Design notes on a minibinder for a DUF6169 family protein

The target is a DUF6169 family protein from Dyadobacter.

Target sequence: MAEIYLYWIDPKTRIYHFHTIHGIEFKIIIVNDRSWFPYNPEFTDVFTFEVSAVPKSRFRDPKIQATITDIVSKRIIVNPEMIITYHCDDADGKARSRNRKFDAWHQLVSQEEIHKYNREVIYQDELFYSSLLIHRDNTRYKRAIEIYYSGDKDVTDKFDLD

Starting binder sequence: SREERDALLRKAARSFRLFRRARRDGDLAAALFFHRRFGAYIEAVLRLAEADDRVYARNRRVREAPDEREMRRLLRDAVREYGDPDLTVRV

Predicted complex (target, then binder):
Amino acid sequence: MAEIYLYWIDPKTRIYHFHTIHGIEFKIIIVNDRSWFPYNPEFTDVFTFEVSAVPKSRFRDPKIQATITDIVSKRIIVNPEMIITYHCDDADGKARSRNRKFDAWHQLVSQEEIHKYNREVIYQDELFYSSLLIHRDNTRYKRAIEIYYSGDKDVTDKFDLD
Amino acid sequence: SREERDALLRKAARSFRLFRRARRDGDLAAALFFHRRFGAYIEAVLRLAEADDRVYARNRRVREAPDEREMRRLLRDAVREYGDPDLTVRV
Repeated sequence: MAEIYLYWIDPKTRIYHFHTIHGIEFKIIIVNDRSWFPYNPEFTDVFTFEVSAVPKSRFRDPKIQATITDIVSKRIIVNPEMIITYHCDDADGKARSRNRKFDAWHQLVSQEEIHKYNREVIYQDELFYSSLLIHRDNTRYKRAIEIYYSGDKDVTDKFDLD
Repeated sequence: SREERDALLRKAARSFRLFRRARRDGDLAAALFFHRRFGAYIEAVLRLAEADDRVYARNRRVREAPDEREMRRLLRDAVREYGDPDLTVRV
């Protein structure tokens, strides 16, 4: 059993909380990411997550990654229709390193049940990663992957400037 | 906390600038990536603010914005109410 911190969900905000032994409060915020699926109303369970840590710390603590992995994977295992995306940017030159950390997080979950798909985006010499996590039994599996890789037209049309 | 919201707002602002730039350049993959990140950061900000009942109605309006222009207007209003003077939403 991987060691994790005790976490709880604030029922009003639905934010996950845990405190580390170093006194850092982590908040994991799982939000709707429907911009990937704007014209596909059958996809109501597409989400991404953001991590907030206060105070800022550089302590290495493997229980943090294990705790976040437990939070995210349990959302998908409990609801196989849920799709979770993750985004890494290269603002600090560390997008590739962060994507490798996310790949390592995926190794801590049941890889047979939760599949990971990746996209790379290169813009002005910066590399950005996107990942999609989807349950093998998602009833819309094939369609979700198709939209994930080809849905650019729908988004671009919606945000055309006039 | 205010610090947490300000950090997410800065990320949203950067993502929105990159989205506009990528769309102008015709780089559809980059534009999609940055737009999704902008949306995710904004939703996270709204979630952190929901416990503050005084701004609940405004946050709902941001989520329901029909287009980019209205979203930018509502975002500027929300940032002005909660933002650090140094936080800039440059869209």

The structures and binding effects described here were all computed; none was measured in an experiment.

1. The first variant combined two replacements in the binder, F to Y at position 34 and D to A at position 53. F34, in helix 2, lay against the target's Y123 and F128. D53, in helix 3, formed a salt bridge with the target's K12. The pair was predicted to diminish binding, so the baseline stayed as it was. The variant's modelled pose was too uncertain to read new contacts from. Alanine cannot keep the charge pairing with K12, and tyrosine brings a polar hydroxyl to an aromatic contact; either may have contributed, and the two were not separated.

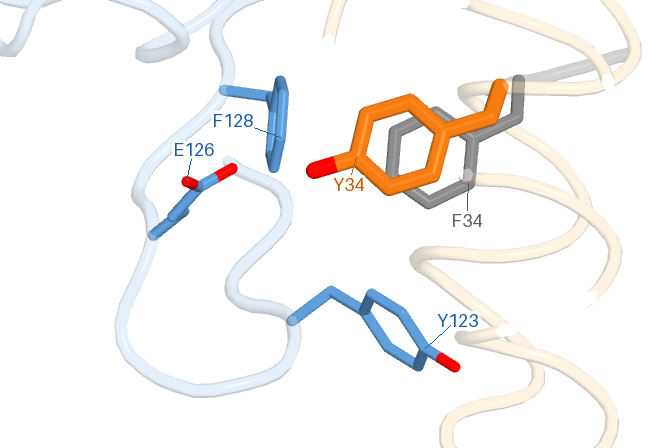
F34Y laid onto the earlier design's pose, with the old side chain in gray, the new one in orange and the target's Y123, E126 and F128 in blue. The close-ups each come from a single predicted structure, whose polar contacts are dashed; only those that persist from model to model count as bonds in the text.

2. The next replacement was L to K at position 48, near the end of helix 2. In the baseline, L48 made a greasy contact with the target's I29. The lysine variant was a poorer predicted binder and was dropped. Its placement was again unreliable, so the fate of the contact is unknown. A likely reason is that a charged side chain is a poor partner for isoleucine, and the target's own K27 is close by.

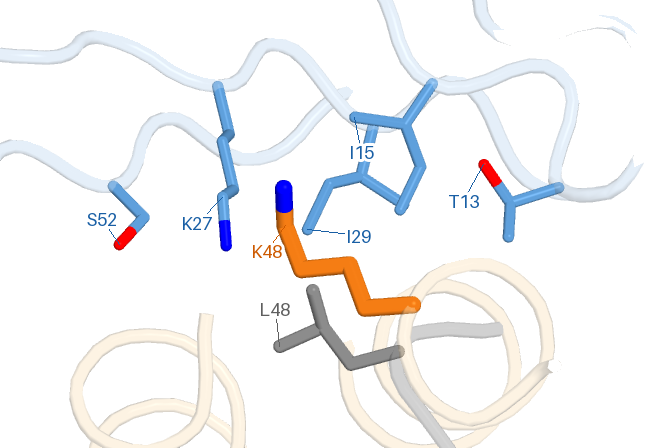
L48K laid onto the earlier design's pose, with the target's T13, I15, K27, I29 and S52 drawn.

3. R to Q at position 37 came next, also in helix 2. The arginine had rested against the target's H87. This replacement was predicted to boost binding, and Q37 was carried into the baseline. The glutamine kept the contact with H87 and gained a hydrogen bond to the target's D90. Glutamine is neutral but still polar and fairly long, which may suit this spot better than a full positive charge.

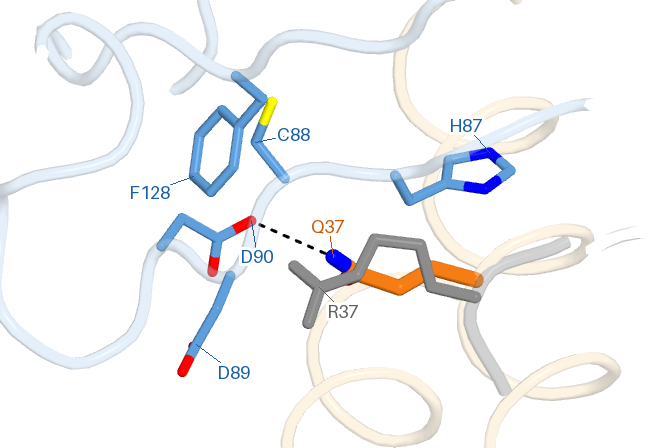
R37Q, with the target's H87, C88, D89, D90 and F128 drawn.

4. Two replacements were made on the Q37 baseline: K to M at position 11 in helix 1, and F to L at position 33 in helix 2. K11 had formed a salt bridge with the target's D89. F33 had touched a broad patch of the target: H87, V121, F128, Y129 and S130. Together they were predicted to destabilize the complex strongly, and neither was kept. No trustworthy pose was available for the variant. Methionine cannot pair with D89, and leucine is smaller than phenylalanine and not aromatic, so both changes plausibly cost something, in unknown shares.

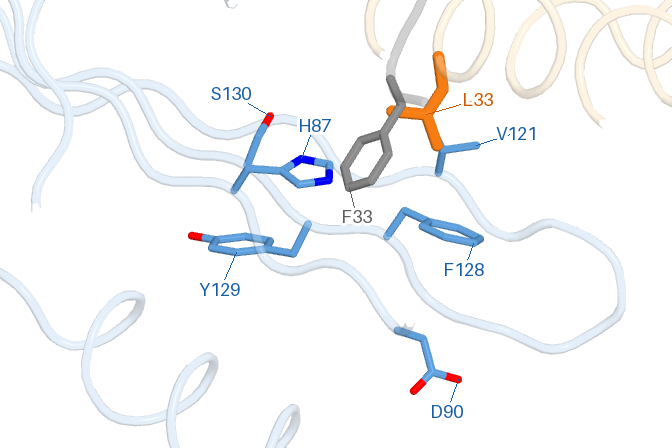
F33L, with the target's H87, D90, V121, F128, Y129 and S130 drawn.

5. E to A at position 50 changed the loop after helix 2. E50 had only a marginal contact with the target's K12 and T13. Even so, the variant was predicted to diminish binding, and the glutamate was retained. A50 held no lasting contact with the target. The likeliest loss is a negative charge near the positively charged K12, although the slight contact seen beforehand makes this a tentative explanation.

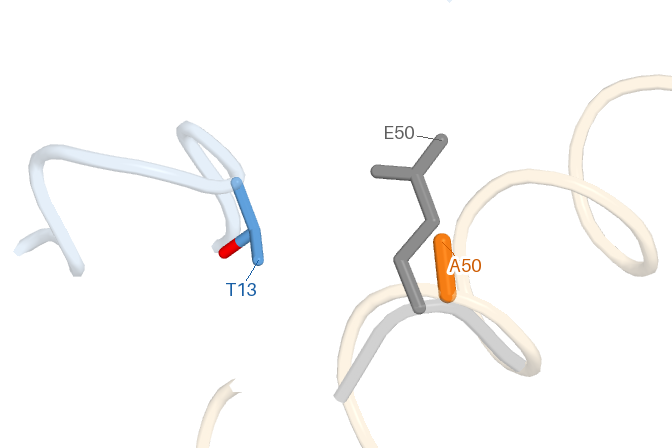
E50A, with the target's T13 drawn.

6. At position 32 in helix 2, L was replaced by R. The leucine had sat against the target's G151, D152 and V155. The arginine variant was a better predicted binder, and R32 joined Q37 in the baseline. R32 kept all three contacts, formed a salt bridge with D152, and hydrogen-bonded through its side chain to the backbone of G151. It also came near the target's R119, a like charge. Pairing with D152 probably outweighed that repulsion. Elsewhere, Q37 lost its hydrogen bond to D90.

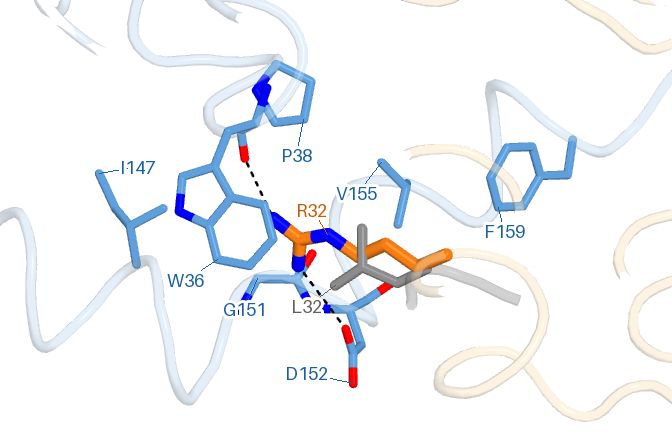
L32R, with the target's W36, P38, I147, G151, D152, V155 and F159 drawn.

7. D to F at position 67 fell in the loop before helix 4, where the aspartate just grazed the target's L161. The computed effect was a large loss of binding, and the baseline was unchanged. F67 found no steady partner on the target, while A40 gained a contact with T48 and R54 a hydrogen bond to the backbone of K12. These contacts do not account for the size of the drop. A bulky, greasy ring may simply be unwelcome in this loop.

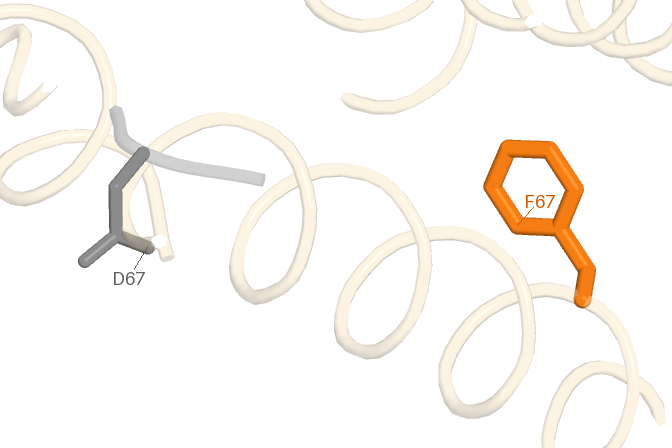
D67F, with the old binder laid onto the new pose and no target residue close enough to be drawn.

8. Two alanines of helix 2 were replaced together, A to V at position 40 and A to F at position 44. A40 had touched the target's E50, and A44 had touched I29 and E50. The double variant was predicted to stabilize the complex, and both replacements entered the baseline alongside Q37 and R32. V40 still met only E50, but F44 now reached K27, I29, E50, V51 and S52. The larger aromatic surface at position 44 is a reasonable explanation, though the benefit of each replacement was not tested alone.

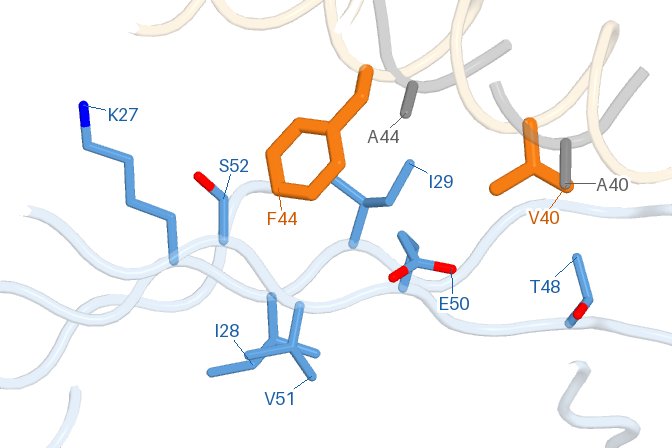
A44F and A40V, with the target's K27, I28, I29, T48, E50, V51 and S52 drawn.

9. R to M at position 47 in helix 2 was paired with E to D at position 68 in helix 4. R47's side chain had hydrogen-bonded to the backbone of the target's R14 and I30 and lain against I15 and I29, despite the like charge of R14. E68 had no steady contact. This was a poorer predicted binder, and the baseline stood. M47 kept I15 and I29 and added V31, while D68 only brushed F159. Methionine cannot replace the arginine's hydrogen bonds, which is the likelier cause, but the change at 68 was never separated from it.

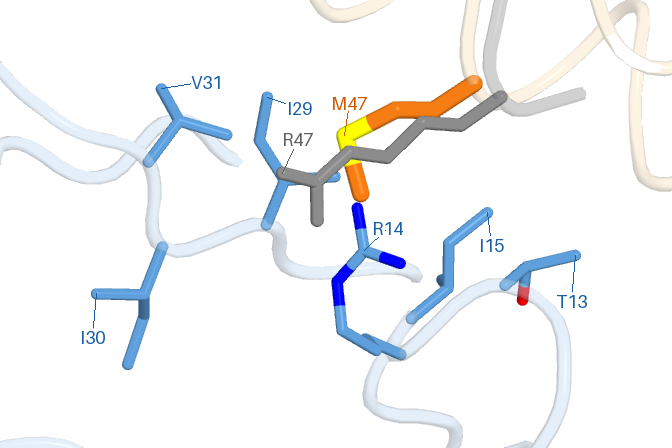
R47M, with the target's T13, R14, I15, I29, I30 and V31 drawn.

10. R to L at position 14 in helix 1 was tried with F to Y at position 34. The binder's R14 had rested on the target's A91, and F34 on Y123 and F128. The combination was predicted to diminish binding greatly, and both original residues were kept. L14 had no steady contact, and Y34 held Y123 but lost F128. The tyrosine's polar hydroxyl may again have fitted poorly among aromatic residues, but the loss of R14 is mixed into the result.

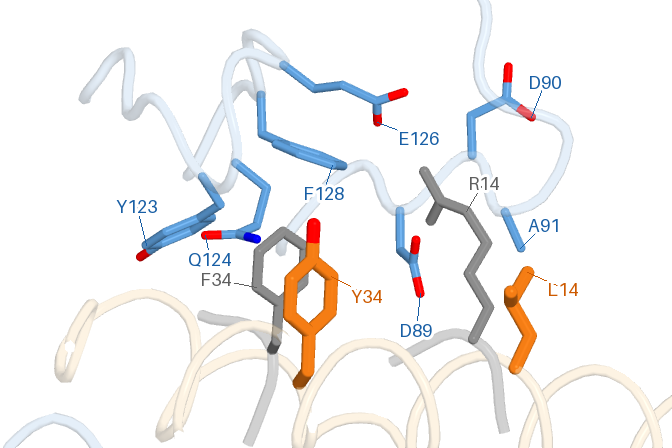
F34Y and R14L, with the target's D89, D90, A91, Y123, Q124, E126 and F128 drawn.

11. Position 37 was revisited with Q to T. In the baseline, Q37 lay against the target's H87. Threonine was predicted to weaken the complex, so glutamine remained. T37 still touched H87, but V40 lost its contact with E50 and R36 its contact with H87. Threonine is shorter than glutamine and probably covers less of H87, although the contacts explain the result only in part.

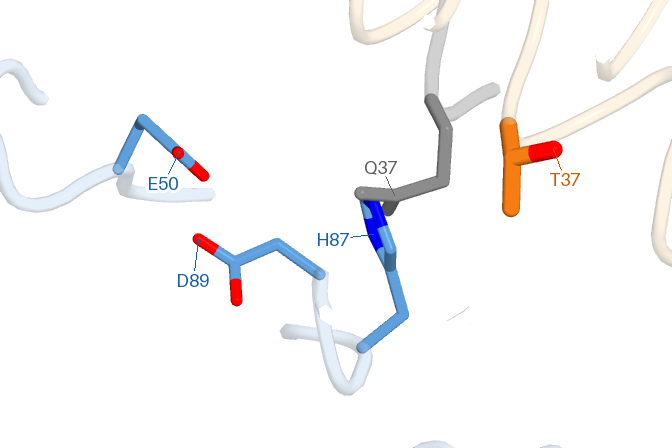
Q37T, with the target's E50, H87 and D89 drawn.

12. F to Y at position 44 was combined with R to Q at position 47. F44 had covered the target's K27, I29, E50, V51 and S52, while R47 had hydrogen-bonded to the backbone of R14 and I30 and touched I15 and I29. The computed result was a severe loss of binding, and neither replacement was accepted. The whole pose shifted. Y44 now met I29, V31, T48, F49 and E50, with side-chain hydrogen bonds to the backbone of F49 and E50; Q47 touched only V31. R32 also lost its salt bridge with D152. Swapping arginine for the shorter, neutral glutamine may have loosened this end of the helix, but the tyrosine could equally have driven the shift.

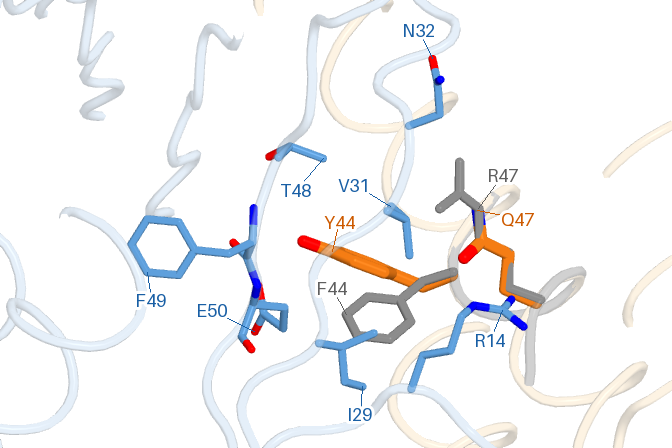
F44Y and R47Q, with the old binder laid onto the new pose and the target's R14, I29, V31, N32, T48, F49 and E50 drawn.

13. L to F at position 18 in helix 1 accompanied V to T at position 40 in helix 2. L18 had made a glancing contact with the target's Y123, and V40 had rested on E50. The variant was predicted to bind less well, leaving the baseline intact. Yet F18 sat more firmly on Y123, and T40 touched both T48 and E50. The contacts therefore do not explain the loss, and the two replacements cannot be told apart.

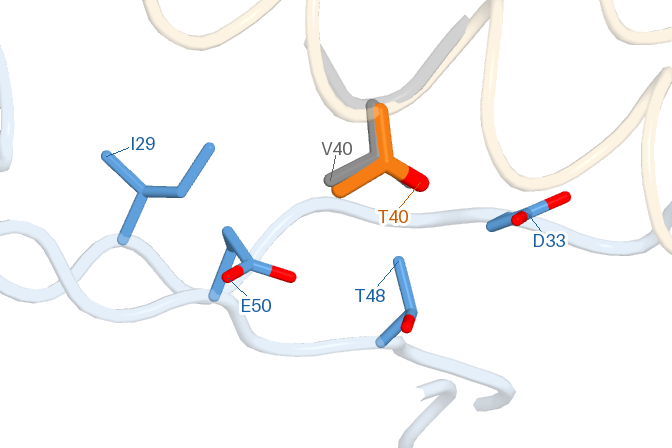
V40T, with the target's I29, D33, T48 and E50 drawn.

14. The loop residue D67 was replaced again, this time by Y. In the current baseline the aspartate had no steady contact with the target. The tyrosine was predicted to destabilize the complex strongly and was not kept. Y67 made no steady contact either, while R14 lost A91, L48 lost K27 and E50 lost K12. As with phenylalanine here, a large aromatic ring may disturb the loop, though the contacts cannot confirm it.

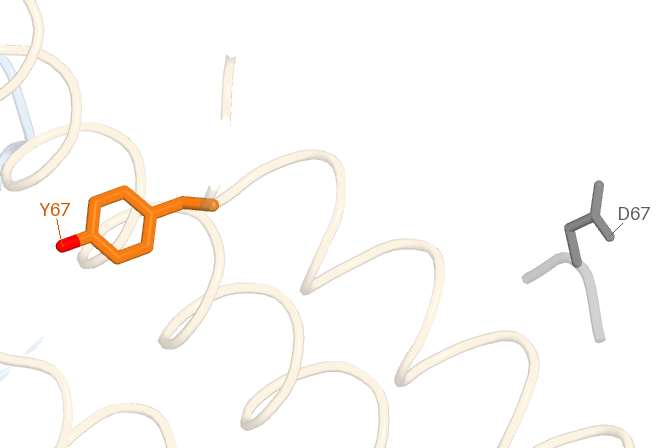
D67Y, with the old binder laid onto the new pose and no target residue close enough to be drawn.

15. R to W at position 23 in helix 1 was joined by F to I at position 33 in helix 2. R23's side chain had hydrogen-bonded to the backbone of the target's F159 and touched L161. F33 had lain against H87, D89 and F128. The pair made a poorer predicted binder, and the baseline held. W23 contacted T156, F159 and D160 without the hydrogen bond; I33 kept H87, gained V121 and lost D89 and F128. The loss of an aromatic ring at 33 and of a hydrogen bond at 23 are both plausible causes.

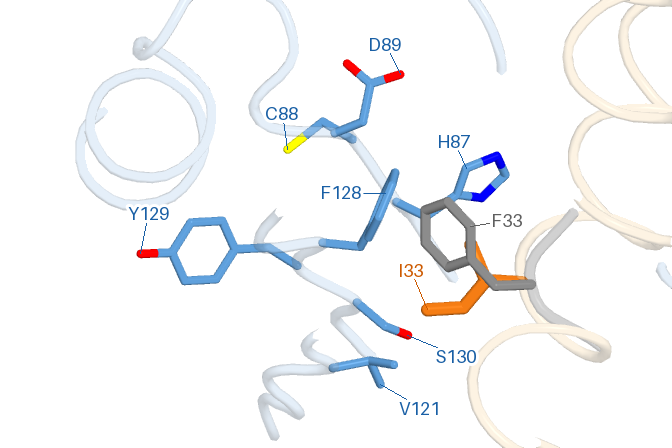
F33I, with the target's H87, C88, D89, V121, F128, Y129 and S130 drawn.

16. R to E at position 32 reversed the charge in helix 2. R32 had formed a salt bridge with the target's D152, hydrogen-bonded through its side chain to the backbone of W36, and touched W36 and V155, with R119 nearby as a like charge. Binding was predicted to diminish, and arginine stayed. E32 did pair with R119, but it lost W36 and now faced D152 with the same charge. That new repulsion probably cancelled the gain.

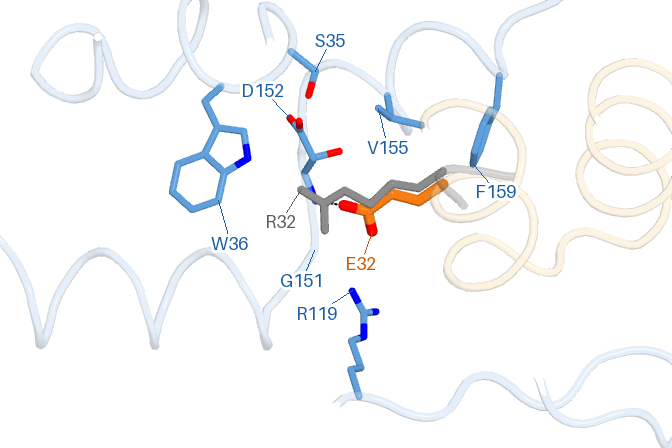
R32E, with the target's S35, W36, R119, G151, D152, V155 and F159 drawn.

17. A to K at position 30 placed a long, charged side chain near the start of helix 2, where the alanine had touched the target's Y123. The variant was a far poorer predicted binder, and A30 was retained. K30 nevertheless kept Y123, added V121 and formed a side-chain hydrogen bond to the backbone of I122. Those gains do not explain the result. Lysine's bulk may be hard to fit here; D27 lost its contact with Y123, and R14 its contact with A91.

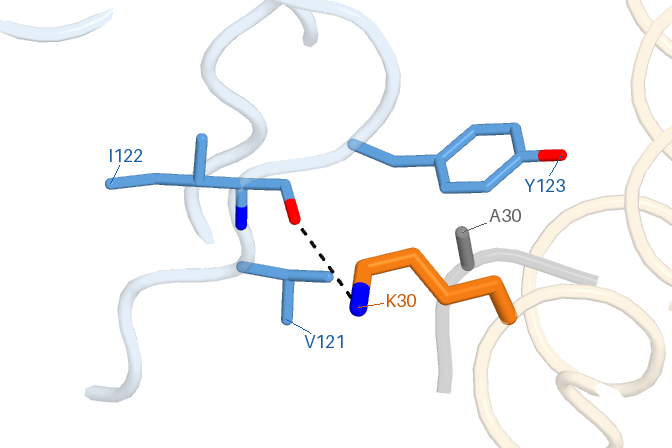
A30K, with the target's V121, I122 and Y123 drawn.

The best design overall was the baseline reached with R37Q, L32R, A40V and A44F. It was predicted to bind far better than the starting design.

Final binder sequence: SREERDALLRKAARSFRLFRRARRDGDLAAARFFHRQFGVYIEFVLRLAEADDRVYARNRRVREAPDEREMRRLLRDAVREYGDPDLTVRV

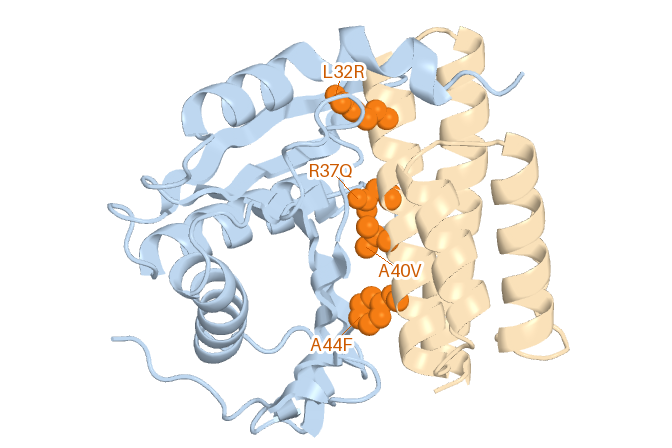
The whole final complex, with the target in pale blue, the binder in pale orange and the side chains that differ from the start as orange spheres.

What this target wants from a binder, as far as the predictions go, is a helix 2 that changes character along its length. At position 32 they favor arginine, which can pair with the target's D152; both leucine and glutamate did less well. At position 37, beside H87, they favor glutamine over arginine and threonine, so a neutral polar side chain of some length seems best.

Positions 33 and 34 appear to need phenylalanine, facing the target's aromatic patch around Y123 and F128. Every replacement there came with another change, so this is a cautious reading. Phenylalanine at 44 looks useful against K27, I29 and V51, with valine at 40 beside it, though their gain was shared. Position 48 favors leucine over lysine, and arginine at 47 seems worth keeping for its hydrogen bonds to the target's backbone, again with the doubt that comes from paired edits.

Outside that helix, the predictions favor a glutamate at 50, near the target's K12. They advise against a lysine at 30, where a small alanine did much better, and against large aromatic rings at 67, where both phenylalanine and tyrosine were costly without touching the target. New contacts alone were not a dependable guide: several variants gained them and were still predicted to bind less well.